# Changing a nanobody against a Terriglobus roseus DUF4174 protein

The target is a DUF4174 domain-containing protein from Terriglobus roseus: MKTSATALLVTASAVATGAQQAPQDLLADLHHLARPVLIFGSAGDARVNEQYSALKDHAAESNDRQMHVILLCDTPLPQFQDGGAKPEMSVATLAEQQALRKRFHVAPEAFAVILVGKDGGEKLRSDRPVTWERLQSTIDAMPMRQQEMRSKPQ

The starting binder is a nanobody, numbered sequentially along its chain: QVQLVETGGGSVQAGDSLTLSCAASERISSFLSMGWYRQVPGKEREPVAALSLERGSTNYADSVEGRFTISRDNAKNTMYLRMSSLKPEDTAVYYCAAASRKRRRLSDFYWGQGTQVTVSS

Co-folded model of the target and the binder:
């Protein structure tokens, strides 16, 4: 079958048969390795910066829990302070944002925070920023996290 | 590895205009987004303007909307901030920034060295 002349052909999009390999699935790369924190927002959404700052303020503790921030907003340049520990994070492409909004049923332009477990399951969802303490307590109640804590040397 | 270099800062009077430039060492079309931040001593850097390289959309802080315009020239690998109707409260060090996803799961953020803008009343 002859391919179209250019990537400019936005054929309805829908494509494809997905028989073709989809671009990298960001969550699949993290499955069993990390606990993603999905931060959805519109362009310039101050709540995205608020949520990121809560994790940045606890970056070492976030990294100890293998949390991984995924920024799902149009202009992902969150407020930073130079120096210090930083949480593990990814900035999603437009295609990844659209796919994840569909998968997690987040309306276009809506704000949401979603914690995903290492098993790929949704563990927490909020339409407002959540405190570090809420994220921490949710993770620390998980059996897999409790196993991890018992296995750590002192 | 990626270098961003700001130019165009200086001292001006309230009401004046100034254009900042940010030259990148790589094609800027490879970034996800770029933007301008500013910092007053003792405070965190704050976003001023952002540009999505995927969509072309722009976003501005409320304090600068209508006065500042972010733009780009892909052929010159340069982003611009055109600032008009400057006020003393716009006095700050201005940084350009870019977000890229060159590593498989991690994003890199790049910053310029900053350029001083001083607005006298």
């Amino acid at each position: 079958m002859k391919t179209s002349a250019t990537a400019l052909l936005v054929t309805a999009s829908a494509v494809a048969t997905g028989a073709q390999q989809a671009p990298q699935d960001l969550l699949a790369d993290l499955h069993h390795l990390a606990r993603p924190v999905l931060i959805f927002g519109s362009a310039g959404d101050a709540r995205v910066n608020e949520q990121y700052s809560a994790l940045k303020d606890h970056a070492a503790e976030s990294n100890d829990r293998q949390m991984h921030v995924i920024l799902l907003c149009d202009t992902p340049l969150p407020q930073f302070q130079d120096g210090g520990a930083k949480p593990e994070m990814s900035v999603a492409t437009l295609a990844e944002q659209q796919a994840l909004r569909k998968r997690f049923h987040v309306a276009p332009e809506a704000f949401a925070v979603i914690l995903v477990g290492k098993d790929g399951g949704e563990k927490l969802r909020s339409d407002r920023p959540v405190t570090w303490e809420r994220l921490q307590s949710t993770i620390d109640a998980m059996p897999m996290r409790q196993q991890e804590m018992r296995s750590k040397p002192q | 590895q990626v270098q961003l270099v700001e130019t165009g800062g200086g001292s001006v009077q309230a009401g004046d205009s100034l254009t900042l430039s940010c030259a990148a060492s790589e094609r800027i079309s490879s970034f996800l987004s770029m933007g301008w931040y500013r910092q007053v001593p003792g405070k965190e850097r704050e976003p001023v303007a952002a540009l999505s390289l995927e969509r072309g959309s722009t976003n501005y802080a409320d304090s600068v909307e209508g006065r500042f315009t972010i733009s780009r020239d892909n052929a010159k690998n340069t982003m611009y901030l055109r600032m008009s109707s400057l006020k003393p409260e716009d006095t700050a060090v201005y940084y350009c920034a870019a977000a890229s996803r060159k590593r498989r799961r991690l994003s890199d953020f790049y910053w310029g060295q900053g350029t001083q803008v001083t607005v006298s009343s």

All structures and binding outcomes here are computed, and none is measured.

## Glu54 to Thr

True or false: changing Glu54 to Thr in CDR2 barely alters predicted binding relative to the starting design, our first reference.

False; predicted binding deteriorates sharply. Glu54 rests against the target's Thr93 and Leu94 and hydrogen-bonds to the Leu94 backbone. The variant cannot be placed reliably, perhaps because short, uncharged threonine cannot reproduce that bond.

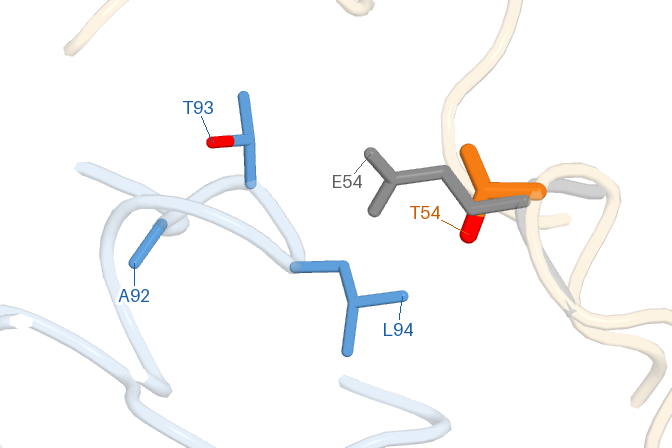
Glu54 (gray) to Thr (orange), overlaid on the reference pose, with target Ala92, Thr93 and Leu94 in blue. Only one of the repeated predictions is pictured each time, with dashes for its possible hydrogen bonds; the text goes by what most predictions agree on, which may be fewer bonds.

## Arg55 to Tyr

Is Arg55 to Tyr, in CDR2, predicted to enhance affinity, reduce it or leave it alone?

It reduces predicted affinity. Arg55 lies against target Leu94 and forms a salt bridge with Asp74. Tyrosine yields no dependable pose, plausibly because it lacks the positive charge that pairing needs.

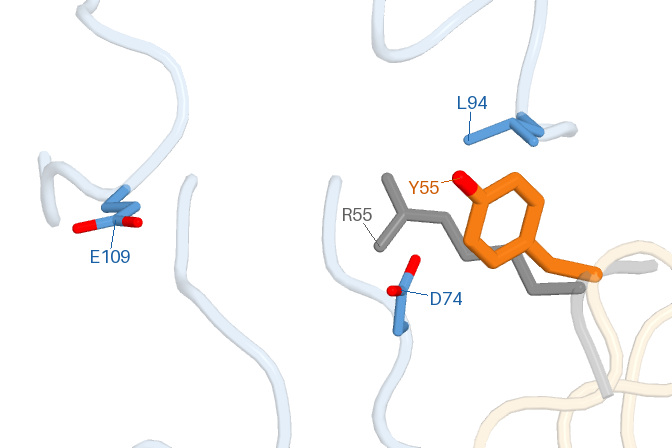
Arg55 to Tyr, with target Asp74, Leu94 and Glu109.

## Arg104 to Thr

After Arg104 to Thr in CDR3, does the modelled binder hold on more or less avidly?

Apparently neither; predicted binding looks unchanged. The salt bridge to target Asp29 disappears, and threonine makes no lasting contact. Binder Arg105 gains packing on target Leu26 but loses a backbone hydrogen bond to His68. The bridge seems dispensable, and the reference stays.

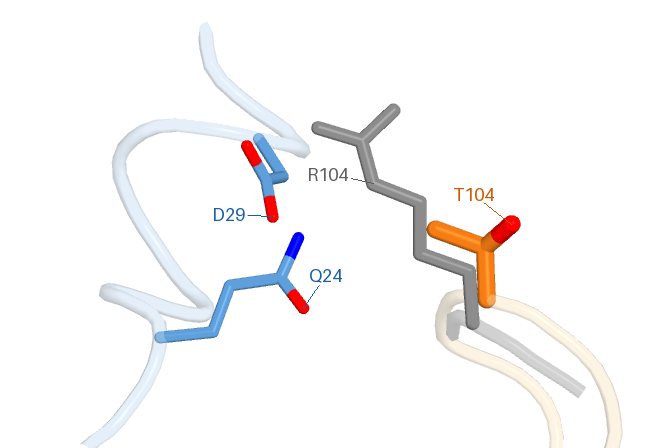
Arg104 to Thr, with target Gln24 and Asp29.

## Leu51 to Ser

Does Leu51 to Ser, in CDR2, strengthen the binder's predicted hold?

No, it stays roughly where it was. Leucine only grazes target Thr75, so there is probably little to lose. Serine has no persistent contact, though binder Ser52 now leans on target Asp74. The change is not kept.

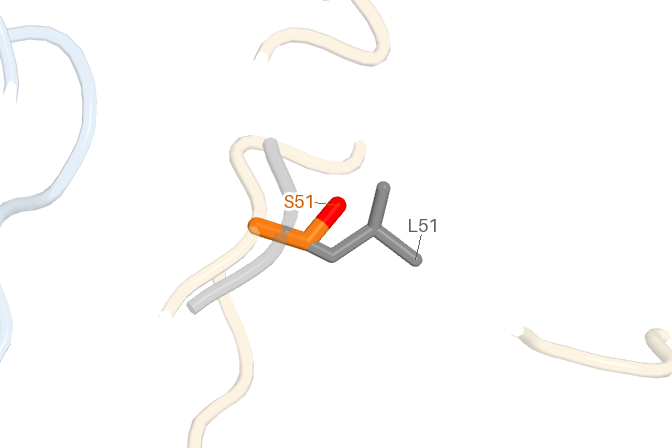
Leu51 to Ser, with no target residue near enough to draw.

## Ser52 to Pro

True or false: Ser52 to Pro, in CDR2, has little effect on computed binding.

False; computed binding is far weaker. Serine only brushes target Asp74 and Thr75, yet the proline variant finds no convincing pose. Its bulkier, rigid ring may crowd this spot or distort the loop.

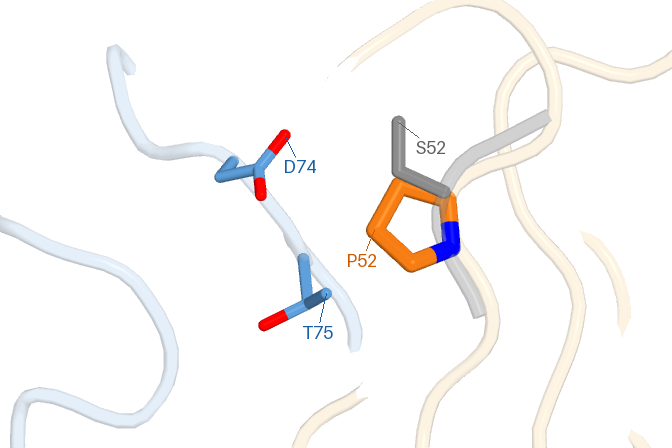
Ser52 to Pro, overlaid on the reference pose, with target Asp74 and Thr75.

## Asn59 to Ser and Phe109 to Tyr

How would you categorise the predicted effect of Asn59 to Ser in CDR2 together with Phe109 to Tyr in CDR3?

Affinity-enhancing in the model, and the pair enters the reference. Asn59 only skims target Ala43, Gly44 and Thr75, whereas serine hydrogen-bonds to Thr75's side chain and backbone. Phe109 packs against target Pro78, Phe80, Met89 and Val91, while the more polar tyrosine just reaches Val91.

The pose shifts too. Binder Leu32 moves from target Val91 to Thr93, Tyr37 trades Leu77 for Phe80, and Gln39 hydrogen-bonds to Asp82. Neither change can be credited alone.

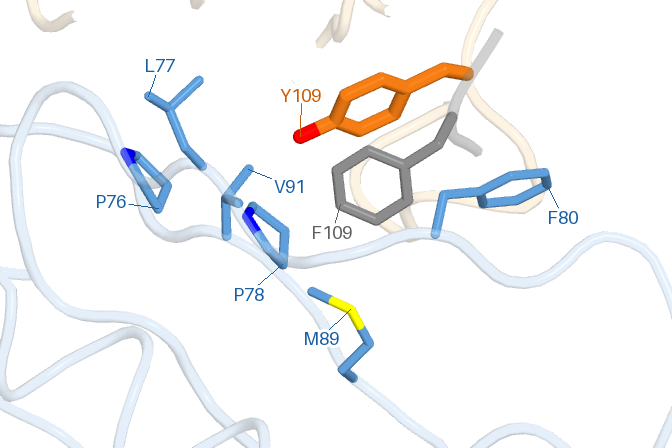
Phe109 to Tyr, with target residues including Pro78, Phe80, Met89 and Val91.

## Ser52 to Val

With Ser52 changed to Val, is binding expected to be more or less avid?

Much less avid, the model suggests. Serine still sits lightly against target Asp74 and Thr75, and valine leaves the pose uncertain. Like proline, it adds bulk and removes the hydroxyl, so either could be responsible.

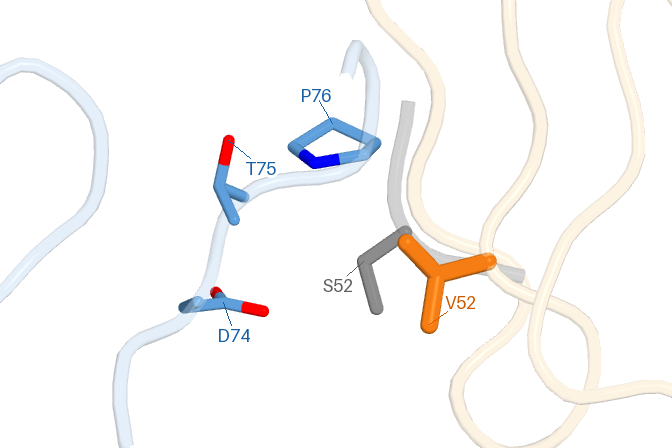
Ser52 to Val, with target Asp74, Thr75 and Pro76.

## Ser59 to Glu and Leu106 to Val

Do Ser59 to Glu in CDR2 and Leu106 to Val in CDR3 tighten the predicted grip?

No, predicted binding gets weaker. Glutamate lies against target Pro76, giving up serine's hydrogen bonds to Thr75. Valine keeps leucine's packing on target Pro78 and Phe80, and adds packing and a backbone hydrogen bond with Met89. Losing the Thr75 bonds may outweigh that gain, but neither change is tested separately.

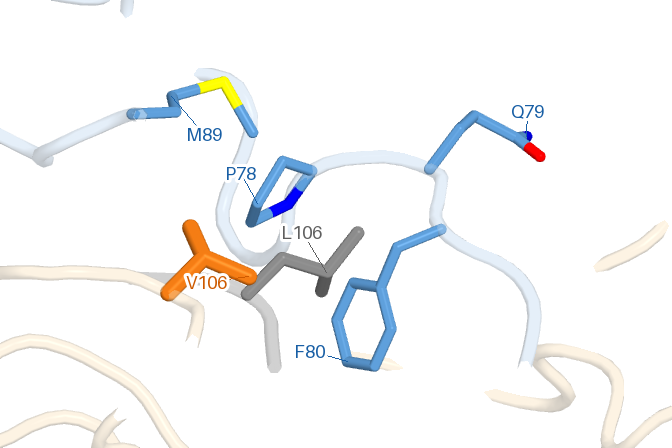
Leu106 to Val, with target Pro78, Gln79, Phe80 and Met89.

## Ser107 to Gln and Tyr109 to Thr

True or false: Ser107 to Gln plus Tyr109 to Thr, both in CDR3, hardly affects modelled binding.

False; modelled binding drops steeply, with no trustworthy pose. Ser107 has only glancing contact with target Phe80, as does Tyr109 with Val91. Such light contacts do not explain the loss, which could come from either change or both.

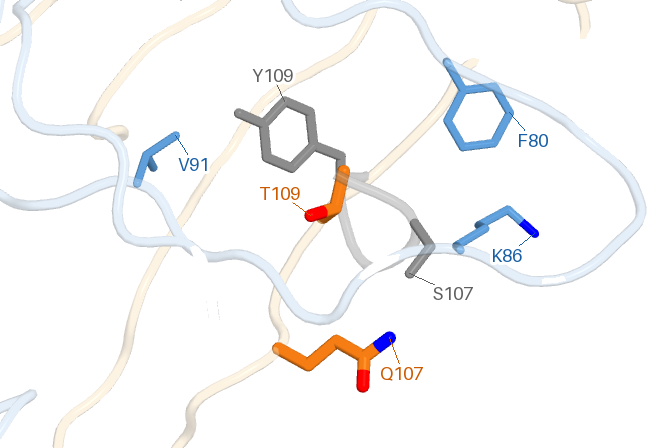
Ser107 to Gln and Tyr109 to Thr, overlaid on the reference pose, with target Phe80, Lys86 and Val91.

## Gly35 to Asn

Is Gly35 to Asn, in CDR1, expected to be affinity-enhancing, affinity-reducing or neutral?

Affinity-enhancing, by prediction, so it joins the reference. Glycine makes no stable contact, and asparagine just touches target Pro76. Binder Ser59 gains packing on target Thr75 and Leu77, while binder Glu44 swaps a salt bridge with Lys56 for a hydrogen bond to the Asp82 backbone. The benefit may be indirect, since asparagine itself touches so little.

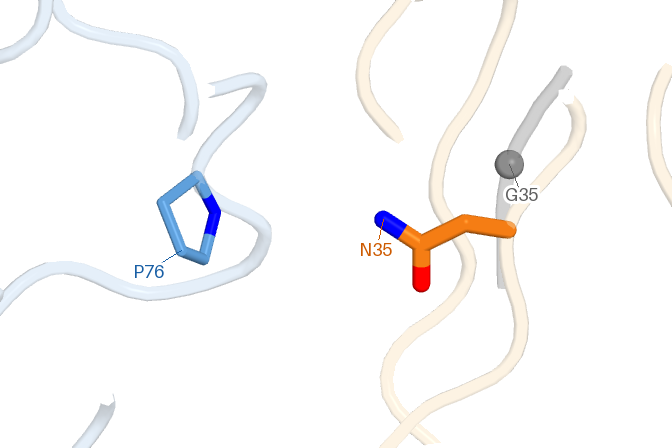
Gly35 to Asn, with target Pro76.

## Ser52 to Tyr

After Ser52 to Tyr, does the modelled binder bind more or less avidly?

Far less avidly, it seems. In this reference, serine hydrogen-bonds to target Asp74. Tyrosine packs against Thr75 instead, and the binder shifts. It gains contacts with target Val91, Leu26 and His68, but binder Ala50 leaves Thr75, and Tyr37 and Glu44 lose hydrogen bonds to the Pro78 and Asp82 backbones. The ring is probably too large here.

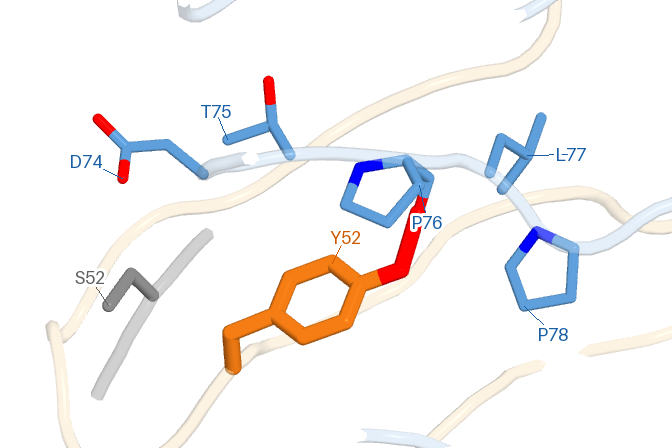
Ser52 to Tyr, with target Asp74 through Pro78.

## Glu54 to Asn

Does Glu54 to Asn strengthen predicted binding?

No, predicted binding becomes much weaker. No reliable pose replaces the glutamate's packing on target Thr93 and Leu94 and its bond to the Leu94 backbone. Asparagine, like threonine, is shorter and neutral, suggesting that reach, charge or both matter.

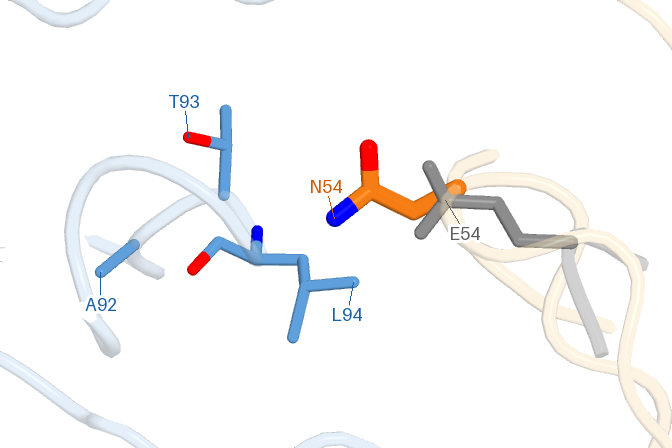
Glu54 to Asn, with target Ala92, Thr93 and Leu94.

## Ser52 to Arg

True or false: Ser52 to Arg leaves expected binding nearly unchanged.

False; expected binding falls sharply. Arginine could in principle replace serine's hydrogen bond to target Asp74 with a salt bridge, but no settled pose emerges. Every replacement tried here is larger than serine, so limited room is the simplest inference.

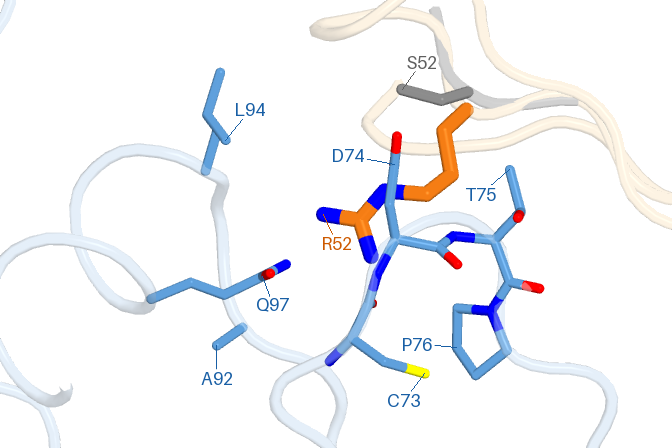
Ser52 to Arg, overlaid on the reference pose, with target residues including Asp74, Thr75 and Leu94.

## Arg105 to His

How would you classify the computed effect on affinity of Arg105 to His in CDR3?

Computed affinity rises, and this becomes the reference. Arginine forms a salt bridge with target Glu88. Histidine instead packs against Glu88 and Met89 and hydrogen-bonds to the Pro87 backbone. Its compact, polar ring may fit this stretch better, even though binder Glu44 loses its bond to Asp82 and Ser59 its packing on Thr75.

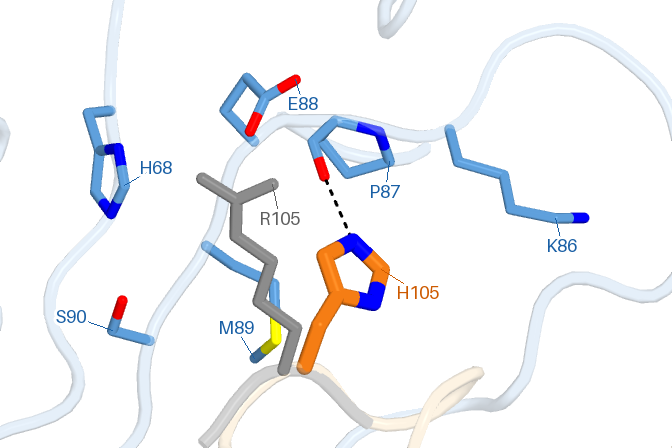
Arg105 to His, with target residues including Pro87, Glu88 and Met89.

## Arg101 to Phe

After Arg101 to Phe in CDR3, is predicted binding more or less avid?

Less avid, it seems. Arginine only grazes target Gln21 and Thr93. Phenylalanine packs against Thr93, but binder Ser107 loses contact with target Lys86. A nonpolar ring may suit these polar surroundings poorly, though the contacts leave the cause unclear.

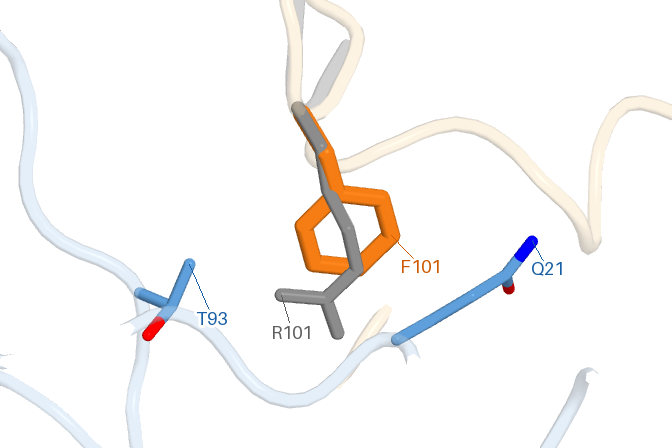
Arg101 to Phe, with target Gln21 and Thr93.

## What this target wants

The best design carries Gly35 to Asn, Asn59 to Ser, Arg105 to His and Phe109 to Tyr. Its interface is confidently modelled, and it is predicted to bind far better than the starting design: QVQLVETGGGSVQAGDSLTLSCAASERISSFLSMNWYRQVPGKEREPVAALSLERGSTSYADSVEGRFTISRDNAKNTMYLRMSSLKPEDTAVYYCAAASRKRRHLSDYYWGQGTQVTVSS

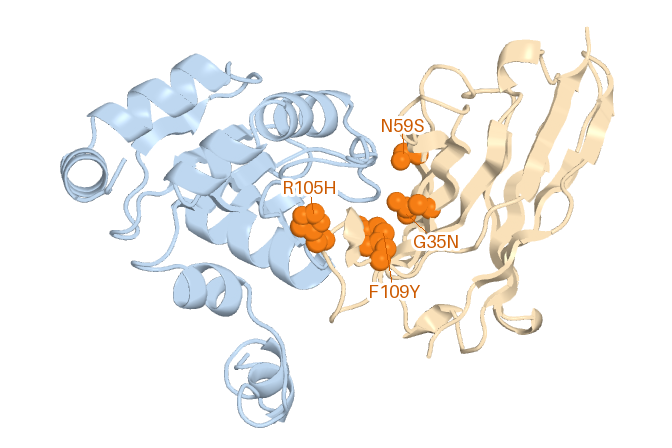
The final complex, with the target pale blue, the binder pale orange and the changed side chains as orange spheres.

In CDR2, the predictions favor small Ser52 and positive Arg55 facing target Asp74, and long, acidic Glu54 reaching the Leu94 backbone. Small hydroxyl side chains at binder positions 57 and 59 bond to Asp74 and Thr75.

The target's Pro78 and Phe80 appear to suit hydrophobic partners: binder Leu106 covers both, and framework Tyr37 and Trp111 meet Phe80. Framework Arg45 pairs with target Asp82. In CDR3, the predictions favor histidine at 105 against target Pro87 to Met89. Binder Arg104, replaceable in the starting pose, now engages target Ser90, Val91 and Glu96. Asparagine at binder position 35 is also favored, as is Tyr109 together with Ser59.

The predictions argue against enlarging binder Ser52, putting short neutral residues at 54, or putting aromatic rings in place of Arg55 or Arg101. Glu59 with Val106 and Gln107 with Thr109 are disfavored as pairs.